The target is a four-helix bundle protein from Flavobacteriaceae. Its binding site runs along the helices and adjoining loops, mixing nonpolar side chains with charged and polar ones. A 90-residue minibinder meets it mainly through the binder's first and third helices.

Target sequence: MTSAELEYRLIDFAVGCIKLTKTVVKSFAAEHMSGQLIRSSTSSALNYSESIGASSYRDYINKMQICLKELRESKTNLIIQSKSDFYEDNKATEYLIEEANELVKIFSKSIATSKQNNKKI

Starting binder: DDEKVERARSWLDIIKEALDKLFDAFVYRDDEDDSDRVEELARAILALIRYVLAYFRDNNDDDDDEIKSIMRALRIAEKLVEVILELLRQ

This is the structural model for those sequences.
């Protein structure tokens, strides 16, 4: 998977999260968690885009670790929302949980590989 | 050049903060007046993003990779604001 393809997936994930909030129940808890979800999911895409032009290995890893942190927060947020009955239909939420899980795996592996390659230098 | 990169990062940070406020306003909107206010905020942010993109397009003669990646992030921000505007019309 190219960096452009991964960036596209992150954007699609963030857009999916934004679209999800159109149907969230009107309660303080649901609205608060939806705001946090949009923030974390969009932050992952923005930080990944910045990592492409990172000025150093350390800057690259820092931005990639931020992406991973935001994706984990998004995944946990979506799971809590799914279990809290914030939506009449959980189909979109379940799809986004699956995608968040896949993205977490991709970033975890990419960071570990980059660290291992840096040690061999 | 480091001054240019710092200015670009500062603009990106300002726009990220504005996006967070837009996302909160979008989620907490309740009526048509709220939707109109969210649209006004979204269009203001969109105009700012486009101004910053045009500024660095015209002023990145060195073709700096860090500025280019910040501009990529700004284009993502632009897309996200456009999605909000589209959803408000539905």
């Amino acid at each position: 998977m190219t960096s452009a393809e991964l960036e596209y997936r992150l954007i699609d994930f963030a857009v999916g999260c934004i679209k999800l909030t159109k149907t969230v129940v009107k309660s303080f808890a649901a609205e608060h968690m939806s705001g946090q979800l949009i923030r974390s999911s969009t932050s992952s895409a923005l930080n990944y885009s910045e990592s492409i032009g990172a000025s150093s290995y350390r800057d690259y890893i820092n931005k990639m670790q931020i992406c991973l942190k935001e994706l984990r927060e998004s995944k946990t947020n979506l799971i809590i929302q799914s279990k809290s009955d914030f939506y009449e239909d959980n189909k979109a939420t379940e799809y986004l949980i699956e995608e968040a899980n896949e993205l977490v795996k991709i970033f975890s592996k990419s960071i570990a590989t980059s660290k291992q390659n840096n040690k061999k230098i | 050049d480091d001054e240019k990169v710092e200015r670009a990062r500062s603009w990106l940070d300002i726009i990220k903060e504005a996006l967070d406020k837009l996302f909160d306003a979008f989620v907490y909107r309740d009526d048509e007046d709220d939707s109109d206010r969210v649209e006004e905020l979204a269009r203001a942010i969109l105009a700012l993003i486009r101004y910053v993109l045009a500024y660095f397009r015209d002023n990145n003669d060195d073709d700096d990779d860090e500025i280019k990646s910040i501009m990529r992030a700004l284009r993502i921000a632009e897309k996200l604001v456009e999605v909000i505007l589209e959803l408000l019309r539905q």

All structures and binding outcomes here are computed, and none has been measured. Each round changes the best design so far and is compared with it; only improvements carry forward.

## Round 1: position 24

Is D24M predicted to strengthen or weaken binding?

Neither; predicted binding stays about the same. In binder helix 1, Asp24 forms a salt bridge with the target's Arg39, whereas methionine packs against target Gly35. The bridge may be dispensable, or the new packing may offset its loss. Asp24 stays.

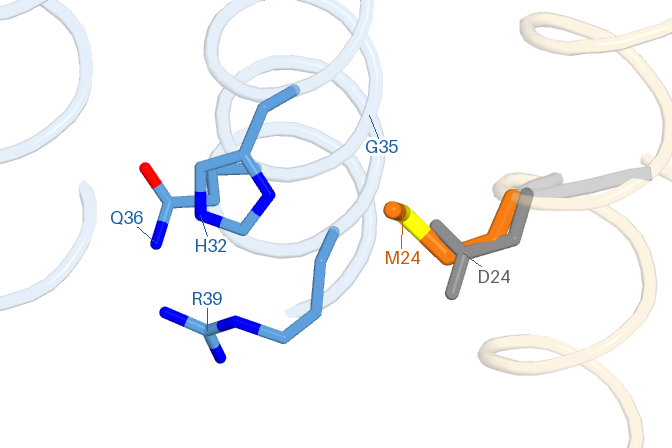
D24M near target Gly35 and Arg39, with the old side chain gray, the new one orange and target residues blue. The close-ups each come from a single predicted structure, whose polar contacts are dashed; the text goes by what most predictions agree on, which may be fewer bonds.

## Round 2: positions 19, 26 and 28

How does the variant with L19F, F26M and Y28I stack up against the best design so far?

It falls far behind in predicted binding and is dropped. In binder helix 1, Leu19 grazes target Leu46, and Phe26 grazes Ile18 and Thr21. Binder Tyr28 packs on target Glu31 and hydrogen-bonds to the His32 backbone. The variant cannot be placed reliably on the target, so its contacts are unknown and no single change can be blamed.

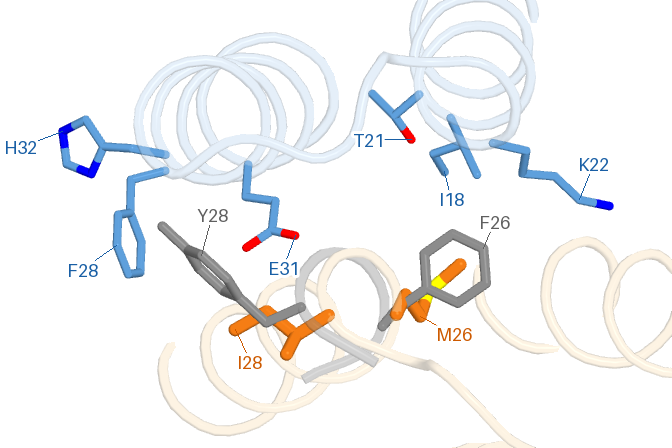
Y28I and F26M near target Ile18, Thr21, Glu31 and His32.

## Round 3: position 65

How would you characterise the impact of D65P on the bound state?

The modelled bound state is essentially unaltered. Aspartate and proline both only brush target Gly53. Proline often disrupts helices, but this spot near the start of binder helix 3 seems to tolerate it. Asp65 stays.

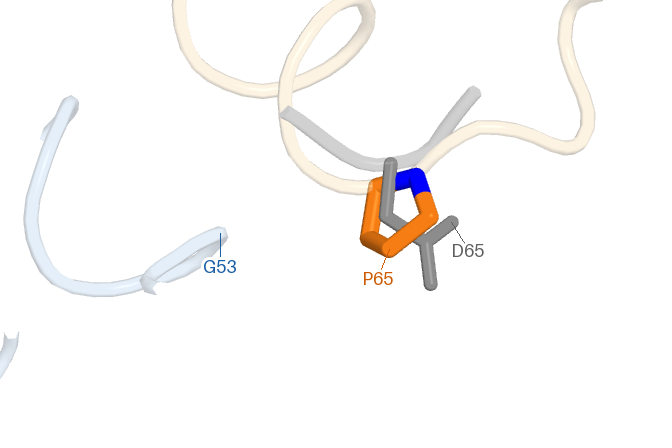
D65P beside target Gly53.

## Round 4: positions 12, 26 and 80

Is the variant with L12F, F26D and L80I likely to gain or lose affinity?

It is predicted to lose a great deal and is discarded. Binder Leu12, in helix 1, rests on target Glu50, and Leu80, in helix 3, on Thr42. No dependable bound arrangement emerges for the variant. Putting a charge at binder position 26, near the target's nonpolar Ile18, could be costly, but the changes cannot be separated.

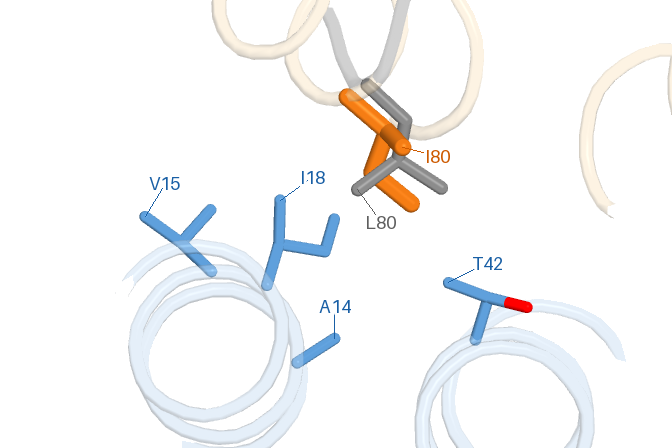
L80I near target Ala14, Val15, Ile18 and Thr42.

## Round 5: position 65

What is the expected binding outcome of D65S?

Probably unchanged binding. Serine, like aspartate and proline, makes only glancing contact with target Gly53, suggesting that this binder position contributes little. The change is not kept.

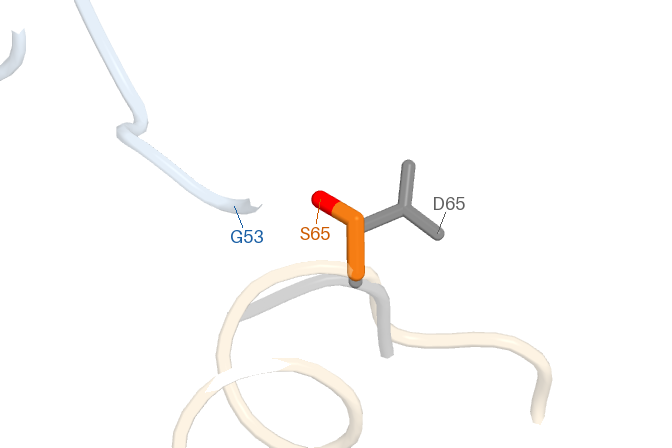
D65S beside target Gly53.

## Round 6: position 73

Is A73Y predicted to strengthen or weaken binding?

It is predicted to weaken it greatly, so Ala73 stays. This residue in binder helix 3 lies close enough to target Ser49 for a hydrogen bond involving the backbone. With tyrosine, the complex has no reliable placement. A plausible inference is that the ring cannot fit where the helices approach so closely.

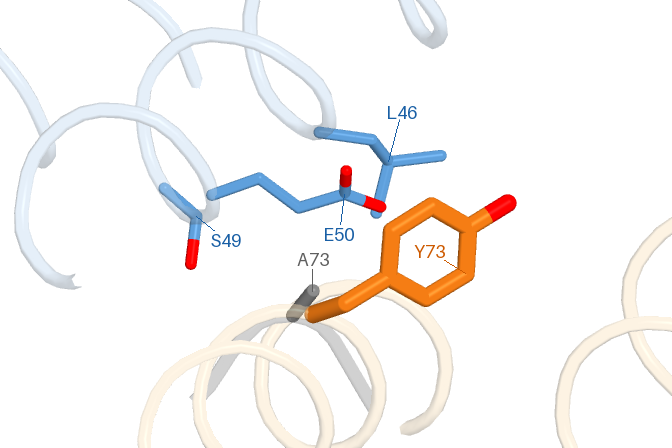
A73Y near target Leu46, Ser49 and Glu50.

## Round 7: position 26

How does F26L compare with the best design so far?

It is roughly level in predicted binding. Leucine keeps the faint contacts with target Ile18 and Thr21 and also brushes Ile38, while binder Leu80 picks up packing on Ile18. An aromatic ring seems unnecessary here, but Phe26 is retained.

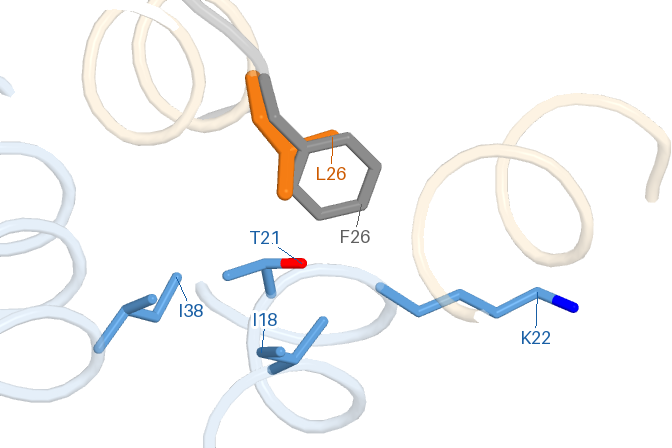
F26L among target Ile18, Thr21, Lys22 and Ile38.

## Round 8: position 27

What does V27A do to the bound state?

The modelled bound state is strongly destabilised. Val27, late in binder helix 1, packs on target Glu31 and Ser34; alanine reaches only Ser34. Binder Tyr28 also rearranges, trading its bond to the target's His32 backbone for other contacts with His32 and Phe28. Valine probably fills space that alanine leaves empty, and it stays.

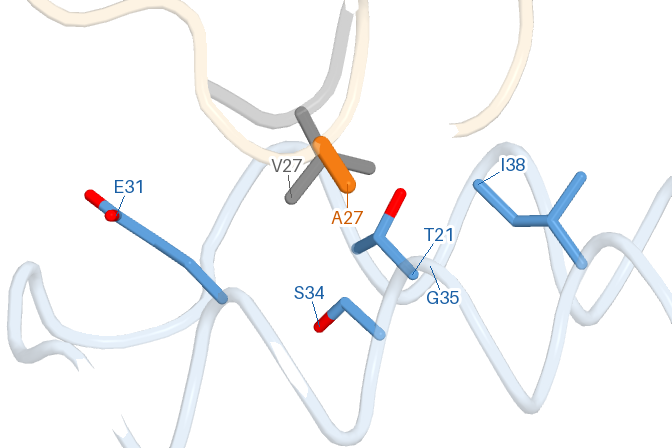
V27A near target Glu31, Ser34, Gly35 and Ile38.

## Round 9: positions 24, 27 and 76

Is affinity likely to rise or fall with D24N, V27I and I76L?

It is predicted to fall steeply, and the set is dropped. Binder Asn24 loses the salt bridge to target Arg39. Binder Ile27 adds contacts with target Thr21 and Ile38, but neighbouring Tyr28 loses its bond to the His32 backbone. In binder helix 3, Leu76 keeps target Ile11, Ala45 and Leu46 but loses Glu7.

Since D24M gives up the same bridge without a predicted penalty, altered fit at 27 or 76 is a reasonable, unproven suspect.

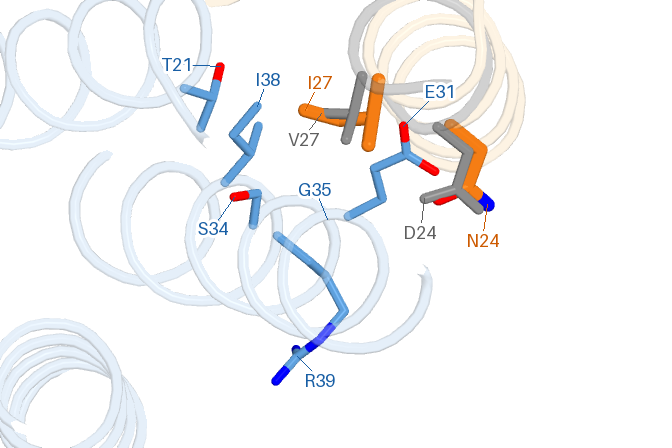
V27I and D24N near target Thr21, Glu31, Ser34, Ile38 and Arg39.

## Round 10: position 79

What binding outcome is expected for K79Y?

Probably improved binding. Lys79, in binder helix 3, has no lasting contact with the target, whereas tyrosine packs on target Ile11 and Val15. Its broad ring likely covers this nonpolar patch better than a flexible, charged chain can. K79Y is carried forward.

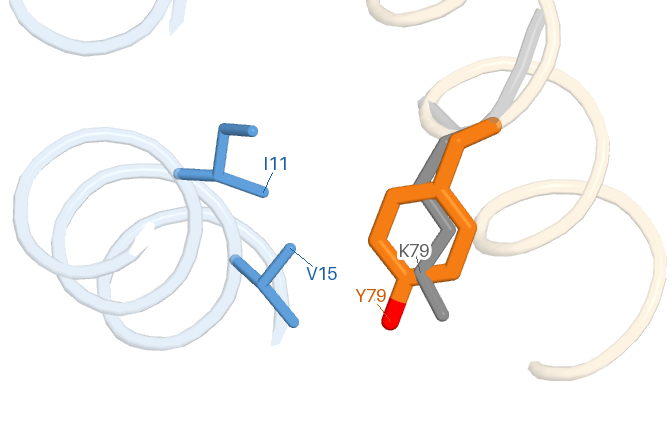
K79Y beside target Ile11 and Val15.

## Round 11: positions 12, 16 and 29

Are L12V, K16R and R29F together predicted to strengthen or weaken binding?

They are predicted to weaken it and are discarded. The shorter binder Val12 hardly reaches target Glu50. Binder Arg16 preserves lysine's packing on target Leu46 and salt bridge with Glu50, and Phe29, in a binder loop, keeps the backbone hydrogen bond to target Lys26. Thinner packing at 12 may contribute, though it is not tested alone.

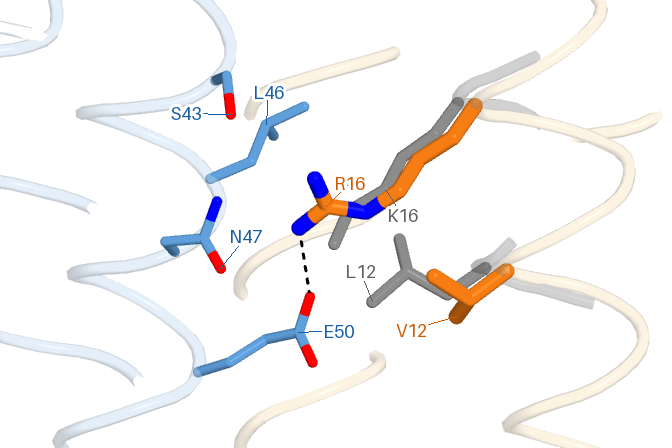
K16R and L12V near target Leu46 and Glu50.

## Round 12: position 87

Where does L87E stand against the best design so far?

Roughly level in predicted binding. Near the end of binder helix 3, glutamate keeps leucine's packing on target Lys19 and Lys22, adding a salt bridge and a backbone hydrogen bond with Lys22. The charges suit each other, but the cost of shedding water may cancel the benefit. Leu87 stays in this round.

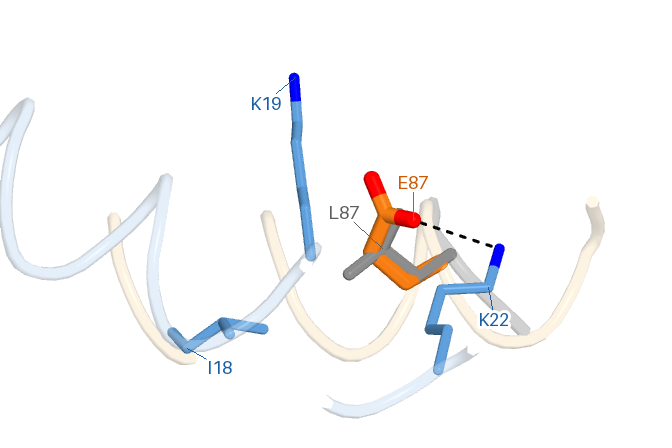
L87E near target Ile18, Lys19 and Lys22.

## Round 13: position 34

How does D34E affect the bound state?

The modelled bound state is about as stable as before. Position 34 lies in binder helix 2, where neither acidic side chain makes sustained contact with the target. Asp34 stays.

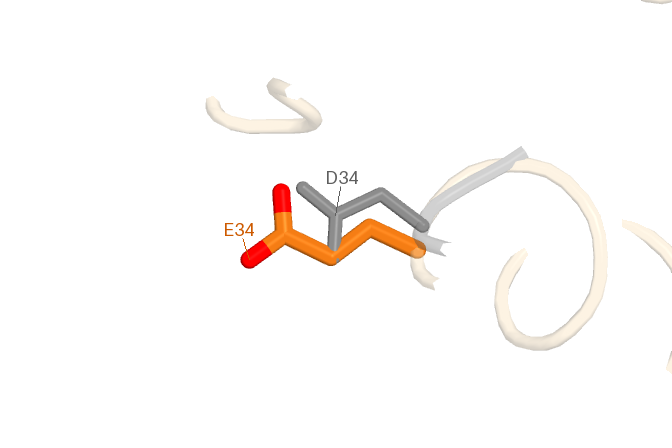
D34E, with no target residue close enough to be drawn.

## Round 14: positions 28, 80 and 87

Is the variant with Y28F, L80V and L87E likely to gain or lose affinity?

It is predicted to gain, and all three changes are carried forward. Binder Phe28 gives up tyrosine's hydrogen bond but packs on the target's Phe28 and His32 as well as Glu31. Binder Val80 still rests on target Thr42, and Glu87 again pairs with Lys22. Binder Phe23 gains packing on target Arg39, and Phe26 on Ile18 and Ile38.

L87E alone makes little predicted difference, so the gain may come from ring packing at 28, a closer fit allowed by the smaller Val80, or the combination.

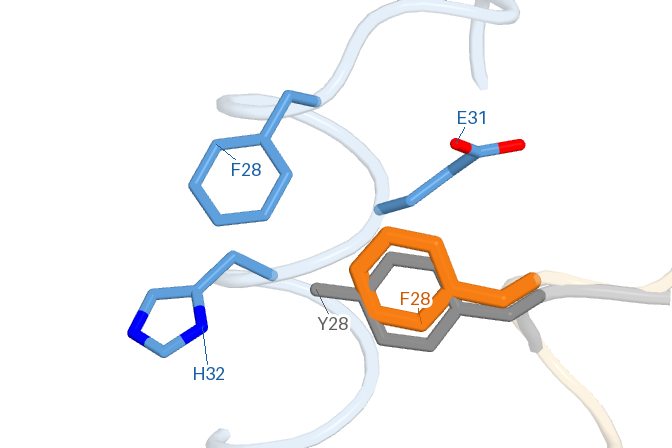
Y28F beside target Phe28, Glu31 and His32.

## Round 15: position 76

What is I76F expected to do to binding?

Probably diminish it, so Ile76 stays. Isoleucine nestles among target Glu7, Ile11, Ala45 and Leu46, while phenylalanine retains only Ile11 and Leu46. Along the same binder helix, Ala73, Val80 and Ile84 lose their links to target Ser49, Thr42 and Ile18, respectively. The ring may be pushing the helix off its seat.

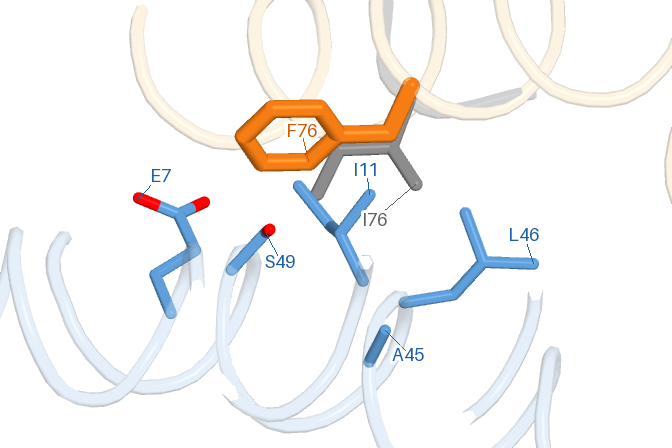
I76F among target Glu7, Ile11, Ala45, Leu46 and Ser49.

## Round 16: positions 29, 73 and 87

Do R29E, A73L and E87L strengthen or weaken predicted binding?

They weaken it greatly and are dropped. Binder Glu29 keeps the backbone bond to target Lys26, while Leu87 loses Lys22 and packs on Ile18 and Lys19. Binder Leu73 reaches target Glu50 but loses the bond to Ser49. In binder helix 1, Leu12 and Lys16 lose packing, though Asp20 and Asp24 gain salt bridges to target Arg39.

Crowding at 73 would fit the A73Y result, but this round does not isolate it.

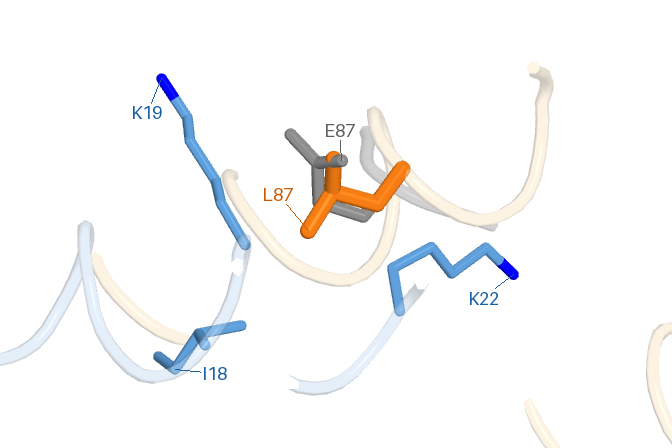
E87L near target Ile18, Lys19 and Lys22.

## Round 17: position 19

How does L19I stack up against the best design so far?

It is roughly level in predicted binding, and Leu19 stays. Isoleucine loses the faint touch on target Leu46. A few contacts elsewhere lapse too, including binder Phe26 on target Ile38, without evident cost.

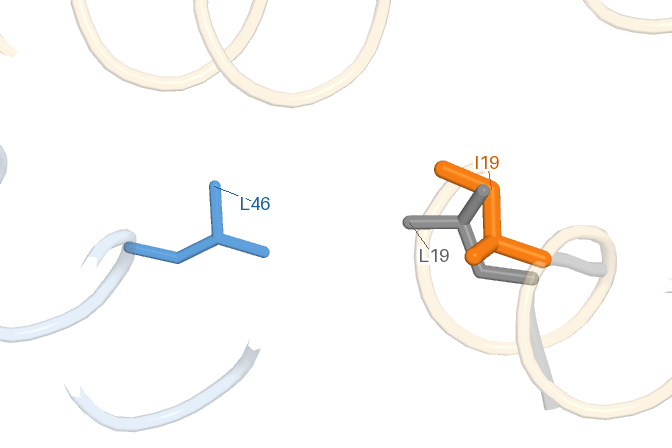
L19I near target Leu46.

## What the target wants

The best design overall comes from round 14 and carries Y28F, K79Y, L80V and L87E. It is predicted to bind far better than the start, with a confidently modelled interface.

Final binder: DDEKVERARSWLDIIKEALDKLFDAFVFRDDEDDSDRVEELARAILALIRYVLAYFRDNNDDDDDEIKSIMRALRIAEYVVEVILEELRQ

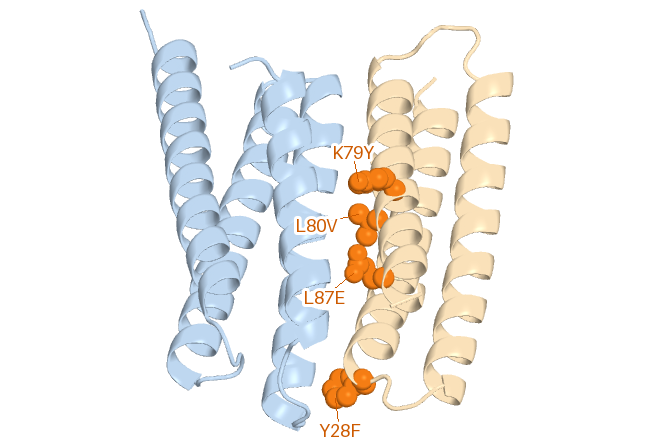
The final complex, with the target pale blue, the binder pale orange and side chains that differ from the start shown as orange spheres.

The predictions favor well-fitted nonpolar packing. In binder helix 3, that means a small alanine at 73 against target Leu46 and Ser49, isoleucine at 76 between Ile11 and Leu46, and tyrosine at 79 over Ile11 and Val15, the only change predicted to help on its own. Binder Val80, Val83 and Ile84 continue the strip across target Thr42, Val15 and Ile18.

In binder helix 1, the favored design has Phe23 and Phe26 around target Ile38, valine at 27 against Ser34 and Gly35, and phenylalanine at 28 against the target's Phe28 and His32. Binder Lys16 and Glu87 complement target Glu50 and Lys22, although adding the Glu87 bridge alone brings no clear predicted gain.

Binder positions 19, 24, 26, 34 and 65 tolerate the single changes tried. The predictions argue against bulk at 73, an aromatic ring at 76 and shrinking Val27 to alanine.